Designing a nanobody against a cysteine-rich CPCC domain-containing protein from Oscillospiraceae

Target sequence: MKMKCACCGQGTVAEEYDICPVCGWEKDNVQEKFIGFAGGANRLCLAEAREMFRETGYSDERSESEK

Starting nanobody, numbered sequentially like the target: QVQLQESGGGLVQAGGSLRLSCAASERLSSLYNMGWFRQGPGKEREFAAAIDLSDGSTYYADSVKGRFTISRDNDKNTVYLQMNSLKPDDTAVYYCAADDVPFYGDYSFENFYDYWGQGTQVTVSS

Predicted complex (target, then binder):
Amino acid sequence: MKMKCACCGQGTVAEEYDICPVCGWEKDNVQEKFIGFAGGANRLCLAEAREMFRETGYSDERSESEK
Amino acid sequence: QVQLQESGGGLVQAGGSLRLSCAASERLSSLYNMGWFRQGPGKEREFAAAIDLSDGSTYYADSVKGRFTISRDNDKNTVYLQMNSLKPDDTAVYYCAADDVPFYGDYSFENFYDYWGQGTQVTVSS
């Protein structure tokens, strides 16, 4: 079942570890339950990733450079 | 497209009660969640209450717990916010919000709600 991305609320993901096509957040059930937990599937915790999305449109500042 | 229309706002004295209504243009069974957010003068918009339309579970901000009650009427496609023991700090524009794509938890995250009403003003005088 498709669900909204926990970071941006705009893209959709279906399975844990799916990457949101809008903001690049990787679905991680632990980071989404404990929004201050960094270093899961994503470098930033969910709280920080939400702020990053608000400011930049991406869940992490390094998404472009990591290609 | 889901249209939401709030009503029931107005002026009330502190300690009073008011009931807000949010009518949806679609059946509530086609939505996943509905909620109320509010924005006071000079403040950011904040979560007040939400209802999970699939199971009826309700969620409240700490600042309104015990005073506000969210409920629904499926036949009228309407969600209500009963506000009791109102305080001047409850003065705000109240917005109804809804989504038709599921999300996990965190009913206070505004980005989860795709559809928003125009808002209804609630003013609580001392």
């Amino acid at each position: 079942m498709k669900m909204k991305c926990a970071c941006c609320g705009q893209g959709t993901v279906a399975e844990e570890y799916d990457i949101c096509p809008v903001c690049g957040w990787e679905k991680d059930n632990v980071q989404e339950k404990f929004i201050g937990f960094a270093g899961g599937a994503n470098r930033l915790c969910l709280a920080e990733a939400r702020e990053m999305f608000r400011e930049t449109g991406y869940s992490d500042e390094r998404s472009e450079s990591e290609k | 497209q889901v249209q939401l229309q709030e009503s029931g706002g107005g002026l009330v004295q502190a300690g009073g009660s008011l009931r807000l209504s949010c009518a949806a243009s679609e059946r509530l069974s086609s939505l996943y969640n509905m909620g109320w957010f509010r924005q006071g003068p000079g403040k950011e918009r904040e979560f007040a209450a939400a209802i999970d339309l699939s199971d009826g579970s309700t969620y409240y901000a700490d600042s309104v717990k015990g005073r506000f009650t969210i409920s629904r009427d499926n036949d009228k496609n309407t969600v209500y916010l009963q506000m009791n023991s109102l305080k001047p700090d409850d003065t705000a524009v109240y917005y109804c919000a809804a989504d038709d794509v599921p999300f996990y938890g965190d009913y206070s995250f505004e980005n989860f709600y795709d559809y928003w009403g125009q808002g209804t003003q609630v003013t609580v005088s001392s």

All structures and effects on binding described here are computer predictions, not measurements.

Trial 1. In the binder's CDR3 loop, P102 touches target M1 and M3 and shares a backbone hydrogen bond with target K4. Binder F112 lies against target K4, A6 and G9, with its backbone hydrogen-bonded to K4. What do P102F and F112Y do together?

Prediction: The pair comes out ahead and becomes the incumbent. F102 keeps the proline's contacts, while Y112 keeps all but G9. A larger ring may cover the two methionines better, but this trial cannot divide the credit.

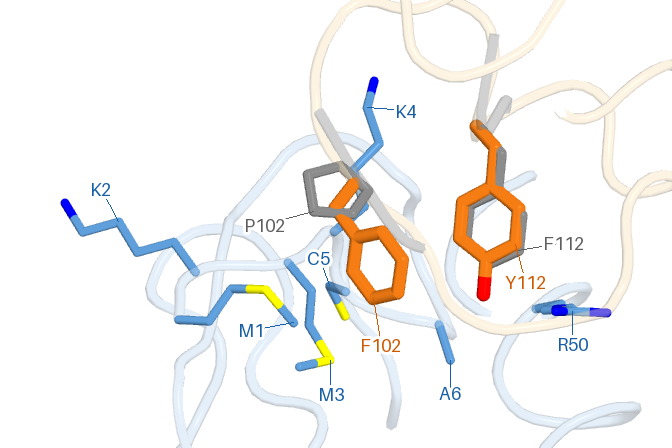
P102F and F112Y near target M1, M3, K4 and A6, with old side chains gray, new ones orange and target residues blue. Only one of the repeated predictions is pictured each time, with dashes for its possible hydrogen bonds; only those that persist from model to model count as bonds in the text.

Trial 2. Binder F109, also in CDR3, rests against target C7 and the helix residue R50, while Y112 meets target K4 and A6. How does F109H with Y112F fare?

Prediction: It falls far behind, and the model cannot place the binder reliably. Histidine may be too small and polar for the C7 and R50 surface, though the lost hydroxyl at 112 could also matter.

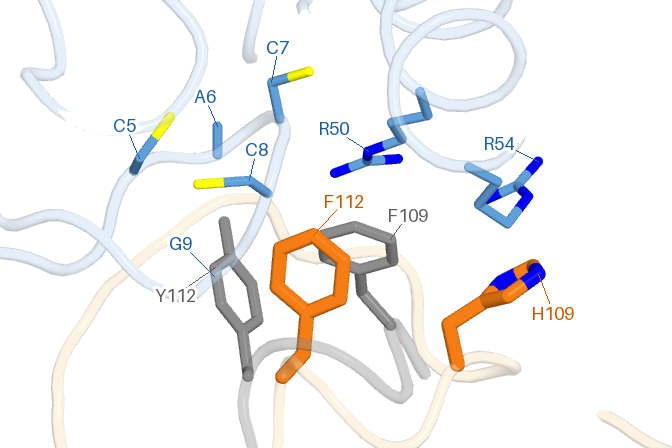
F109H and Y112F beside target A6, C7, G9 and R50.

Trial 3. What if the same two binder rings, F109 on target C7 and R50 and Y112 on target K4 and A6, are enlarged by F109W and Y112W?

Prediction: This variant comes out far behind, with no dependable binding arrangement. One or both tryptophans may be too bulky.

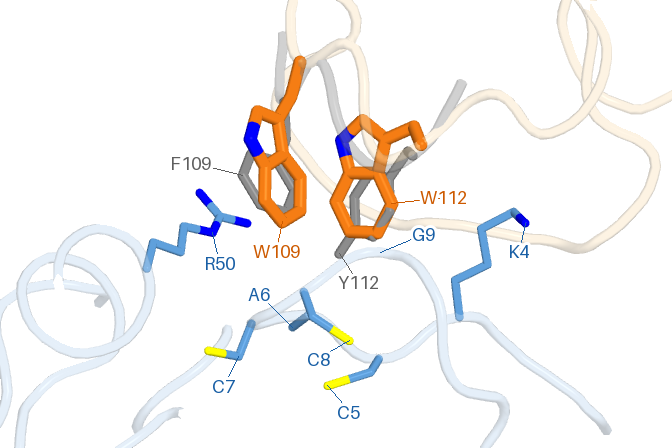
F109W and Y112W with target K4, A6, C7 and R50.

Trial 4. Binder V101, in CDR3, touches target K4. What is the effect of V101R?

Prediction: The single substitution puts the design far behind and leaves its placement uncertain. A long, positive arginine probably suits the neighborhood of a lysine much less than a compact, neutral valine does.

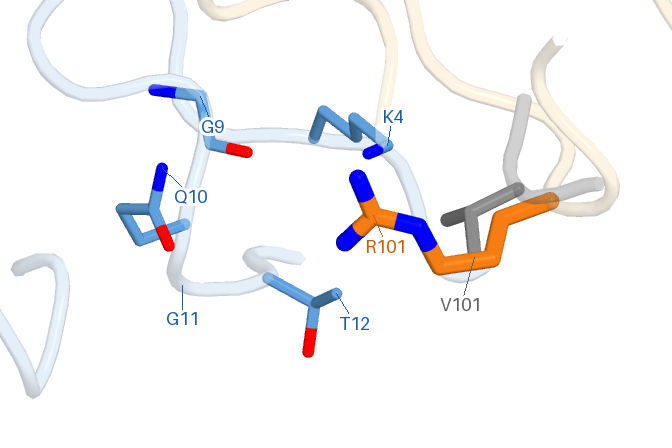
V101R laid onto the earlier design's pose, near target K4, Q10 and T12.

Trial 5. In CDR3, binder D106 forms a salt bridge with target R50, and Y112 contacts target K4 and A6. Where do D106Y and Y112W leave the design?

Prediction: It lands far behind, without a trustworthy model of the complex. Tyrosine cannot supply the charge for the salt bridge, but the tryptophan could be responsible as well.

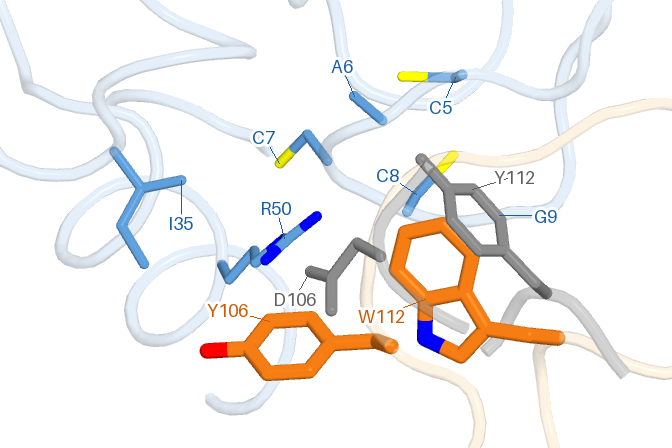
D106Y and Y112W near target A6, G9 and R50.

Trial 6. Starting again from binder D106 paired with target R50 and Y112 against target K4 and A6, how do D106E and Y112V compare?

Prediction: They too come out far behind, and the docking is unresolved. The negative charge survives, so the longer acid, the missing ring or both may be at fault.

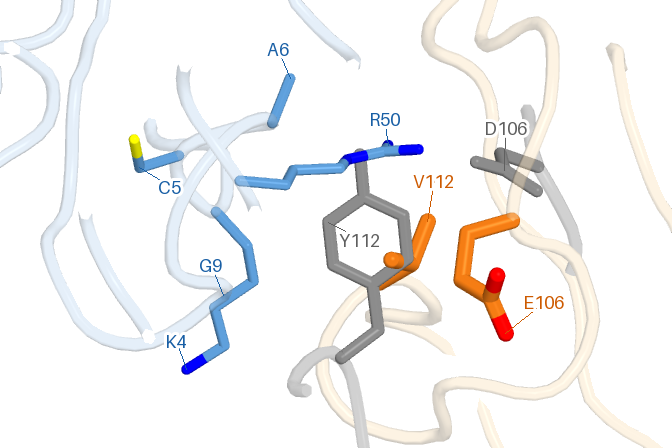
D106E and Y112V near target K4, A6 and R50.

Trial 7. Binder F102 covers target M1 and M3 and keeps the backbone hydrogen bond with target K4. What does F102Y do?

Prediction: Tyrosine comes out ahead, and the new incumbent carries Y102 and Y112. Position 102 has the same partners as before, so its contacts do not explain the gain. The hydroxyl may suit a partly exposed spot while the ring stays on the methionines.

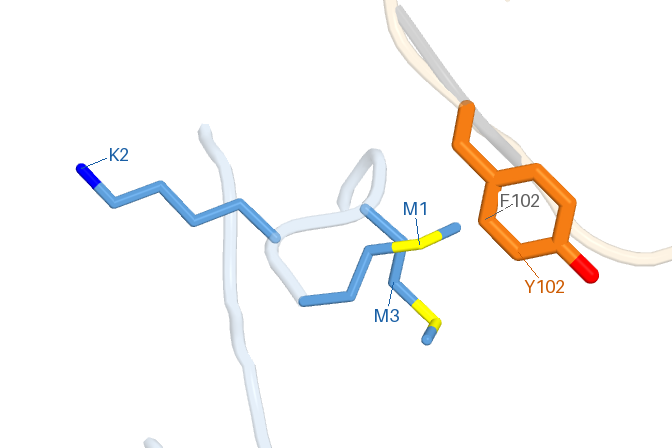
F102Y beside target M1, K2 and M3.

Trial 8. Binder D99, in CDR3, has no consistent contact with the target. What follows from D99E?

Prediction: The variant comes out behind, and D99 stays. The longer glutamate does reach target K4, touching it and forming a salt bridge. The new contact does not account for the result, which shows that an added salt bridge need not improve predicted binding.

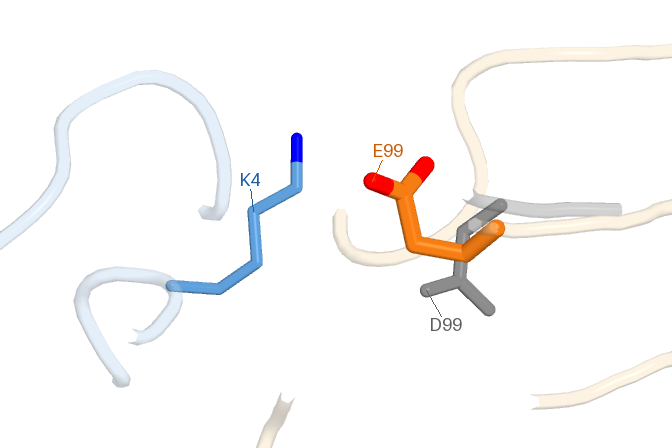
D99E with target K4.

Trial 9. Binder F103, in CDR3, leans on target K4, and Y112 touches target K4 and A6. How does the combination of F103R and Y112K do?

Prediction: It trails far behind, and the binder has no reliable placement. Both substitutions trade a ring for a positive charge near a lysine, so repulsion and lost packing are each plausible.

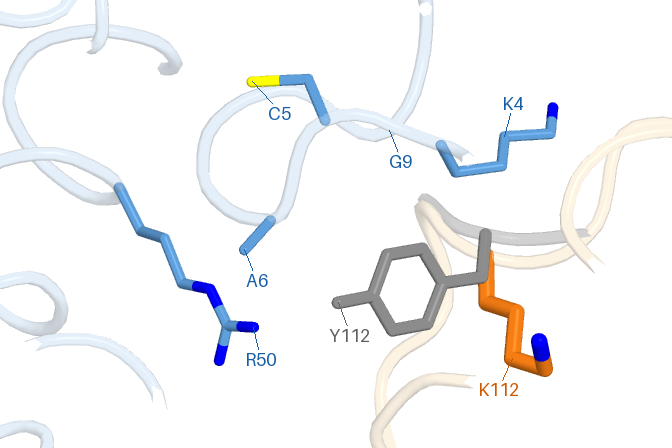
Y112K laid onto the earlier design's pose, near target K4, A6 and G9.

Trial 10. Binder Y102 lies on target M1 and M3, and D114, in CDR3, makes a salt bridge with target K4. What happens with Y102W and D114Q?

Prediction: The pair ends up far behind, with the complex poorly defined. Neutral glutamine gives up the charge pairing with K4, and tryptophan may fit poorly at 102, but the two effects cannot be separated.

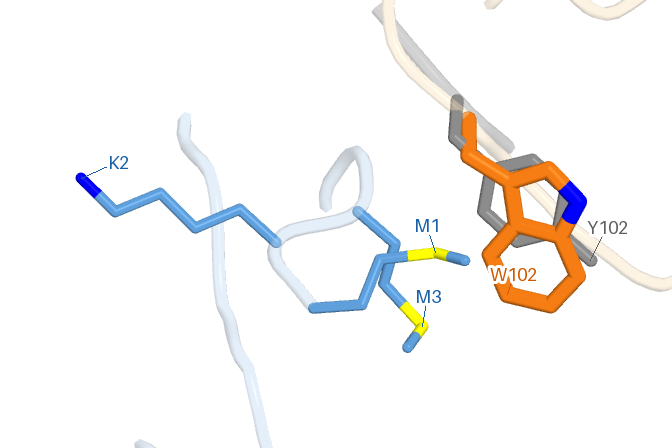
Y102W beside target M1, K2 and M3.

Trial 11. Neither D99 nor Y104 in the binder's CDR3 makes a consistent target contact. What comes of combining D99E with Y104D?

Prediction: This design comes out ahead, and both substitutions join the incumbent. E99 touches target K4 and forms a salt bridge with it, D104 makes no steady contact, and binder N111 stops resting against target C8. Since D99E alone came out behind, Y104D makes the difference, at least alongside E99. It may act through loop shape or overall charge, as direct contacts do not explain it.

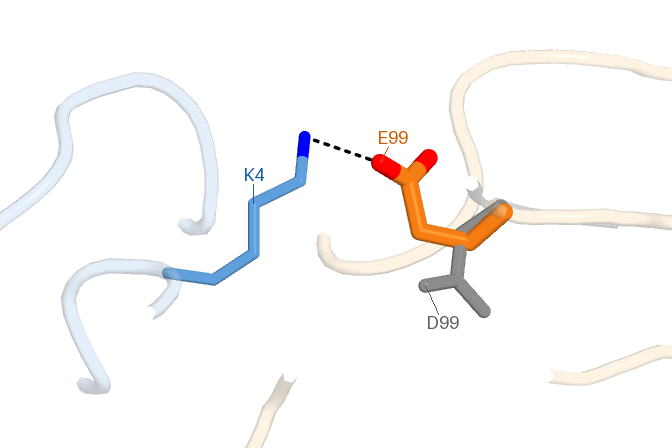
D99E and the target's K4.

Trial 12. Binder Y112 now lies against target K4, A6 and G9. What does Y112F do by itself?

Prediction: Phenylalanine comes out behind. It touches the same three residues, but neighboring binder N111 loses a backbone hydrogen bond to target Q10. The tyrosine hydroxyl may help hold this stretch of the loop in position.

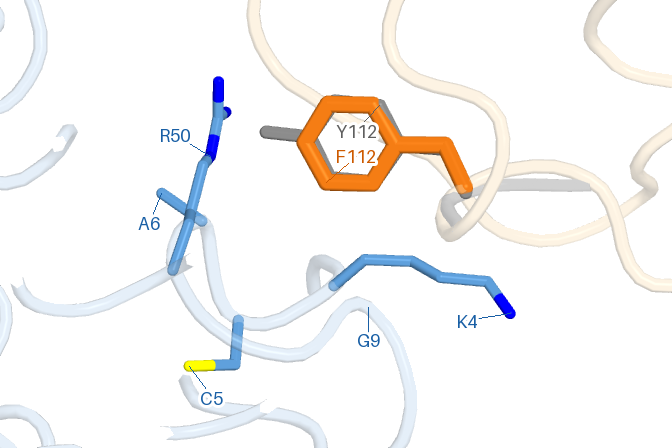
Y112F near target K4, A6 and G9.

Trial 13. Binder E99 pairs with target K4, and Y102 covers target M1 and M3. How do E99Q and Y102L perform?

Prediction: Together they drop far behind. Q99 only grazes K4 and has no salt bridge, and binder N111 loses its bond to target Q10. L102 retains the methionine contacts and the backbone bond to K4. The lost charge, the lost ring or both could explain the drop.

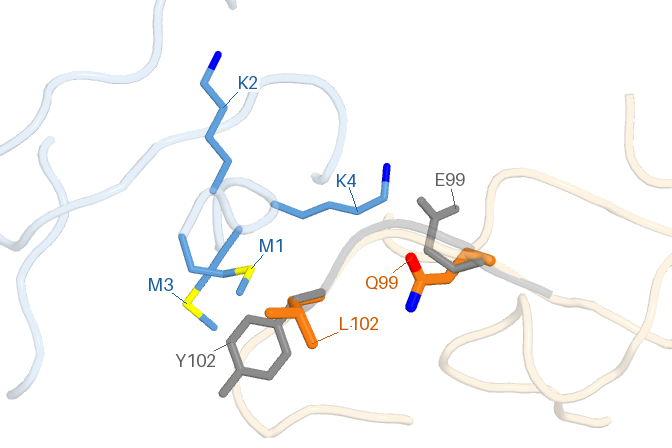
E99Q and Y102L with target M1, M3 and K4.

Trial 14. Binder F109 sits against target C7 and R50. What is the result of F109Y?

Prediction: The two designs come out about level, and the incumbent keeps F109. Y109 holds both contacts and adds a hydrogen bond to the backbone of C7. That bond may only repay the cost of taking the hydroxyl out of water.

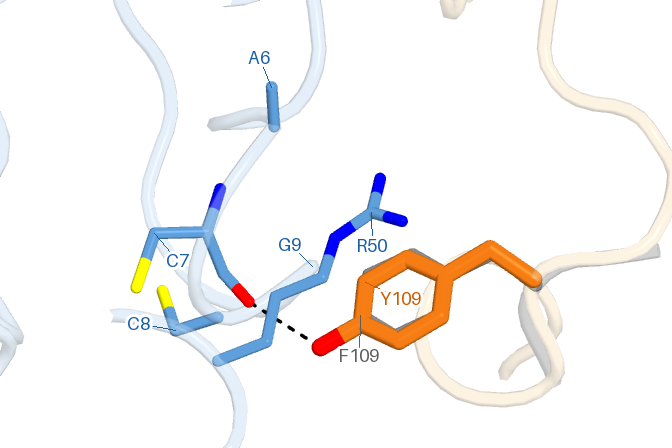
F109Y beside target C7, C8 and R50.

Trial 15. Binder V101 now touches target M3 and K4, and F103 also touches K4. What about V101Y with F103L?

Prediction: The variant finishes far behind, and the model settles on no clear arrangement. Tyrosine may crowd the valine's space, or leucine may cover K4 less well than a flat ring.

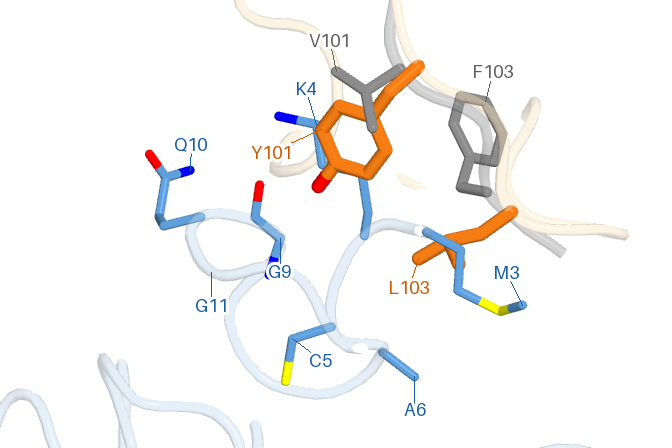
V101Y and F103L laid onto the earlier design's pose, near target M3, K4 and Q10.

Trial 16. Binder Y112 contacts target K4, A6 and G9, while D114 bridges to K4. Where do Y112W and D114Q place the design?

Prediction: They place it far behind, with an unreliable binding geometry. Added bulk and a lost salt bridge are both reasonable causes. Each substitution has appeared only in pairs, so neither can be singled out.

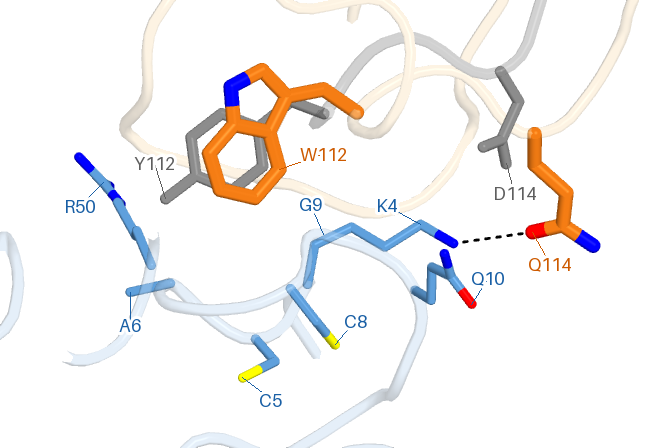
Y112W and D114Q near target K4, A6 and G9.

Trial 17. Binder F103 rests on target K4, and F109 on target C7 and R50. How does F103Y with F109P turn out?

Prediction: It comes out far behind, and the binder's position is uncertain. Proline removes a ring and constrains the backbone, making it the likelier cause, although F103Y is untested alone.

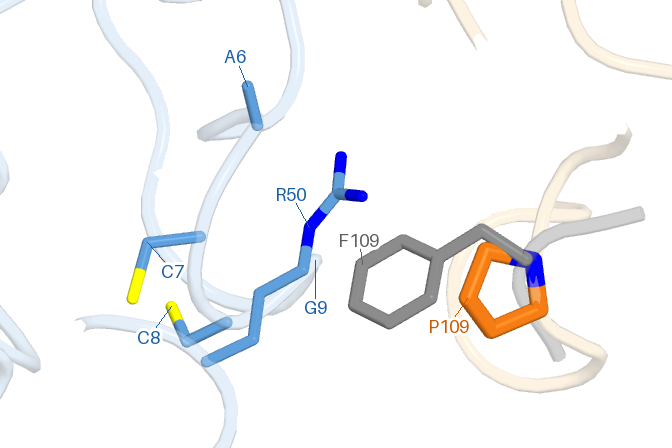
F109P beside target C7, C8 and R50.

Trial 18. Binder Y102 meets target M1 and M3, and Y112 meets target K4, A6 and G9. What do Y102E and Y112F bring?

Prediction: The pair is far behind, although both positions keep their partners, including the backbone bond from 102 to K4. Y112F alone cost less, so Y102E appears to add to the loss. A charged carboxylate is probably a poor match for two nonpolar methionines.

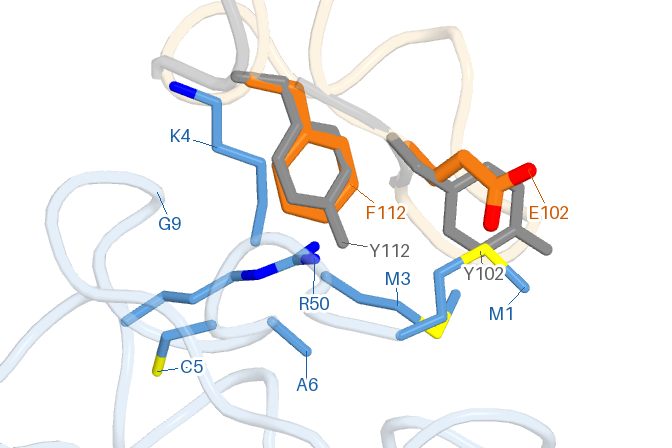
Y102E and Y112F with target M1, M3, K4 and A6.

Trial 19. With binder Y102 on target M1 and M3 and F109 on target C7 and R50, what is the effect of Y102I and F109W?

Prediction: This combination comes out far behind and yields no dependable complex. Branched isoleucine may cover the methionines poorly, or tryptophan may be too large at 109.

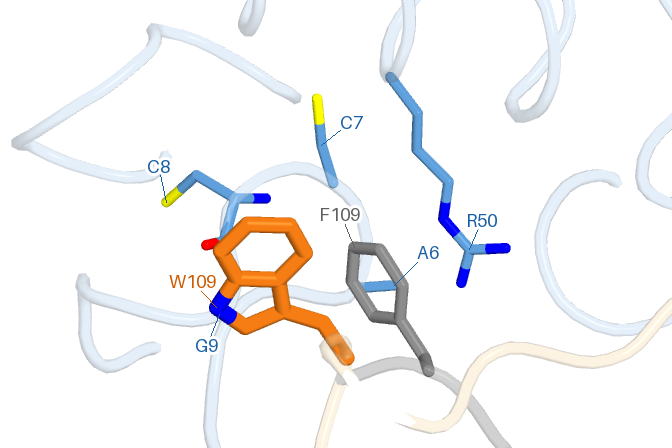
F109W beside target C7, C8 and R50.

The best design overall is the incumbent from trial 11, carrying D99E, P102Y, Y104D and F112Y. It comes out far ahead of the starting nanobody in the prediction, and its modelled interface is moderately confident.

Final sequence: QVQLQESGGGLVQAGGSLRLSCAASERLSSLYNMGWFRQGPGKEREFAAAIDLSDGSTYYADSVKGRFTISRDNDKNTVYLQMNSLKPDDTAVYYCAAEDVYFDGDYSFENYYDYWGQGTQVTVSS

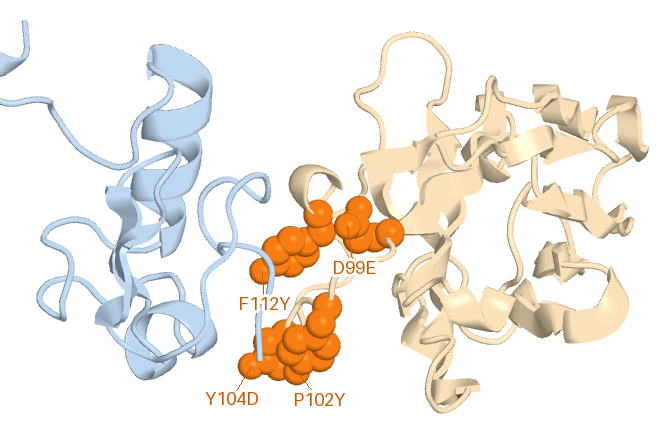
The whole final complex, with the target pale blue, the binder pale orange and side chains that differ from the start as orange spheres.

The predictions favor a CDR3 that surrounds target K4, in the loop region near the N-terminus, and also reaches R50 in a helix. Around K4, they favor the acids E99 and D114, a compact V101, the ring of F103 and a backbone hydrogen bond from position 102. E99 is favored only together with D104, which makes no steady contact itself.

Tyrosine is preferred to phenylalanine at binder 102, over target M1 and M3, and at binder 112, against target K4, A6 and G9. Phenylalanine and tyrosine serve about equally at binder 109, against target C7 and R50. Binder D106 supplies the salt bridge to R50, and N111 hydrogen-bonds with target C8 and Q10.

The predictions argue against positive charge near K4, most directly at binder 101. They also disfavor tryptophan or non-aromatic residues at 102, 109 and 112, and neutral replacements for the salt-bridging acids, though those warnings rest on paired substitutions. An extra hydrogen bond or salt bridge is not enough by itself to improve predicted binding.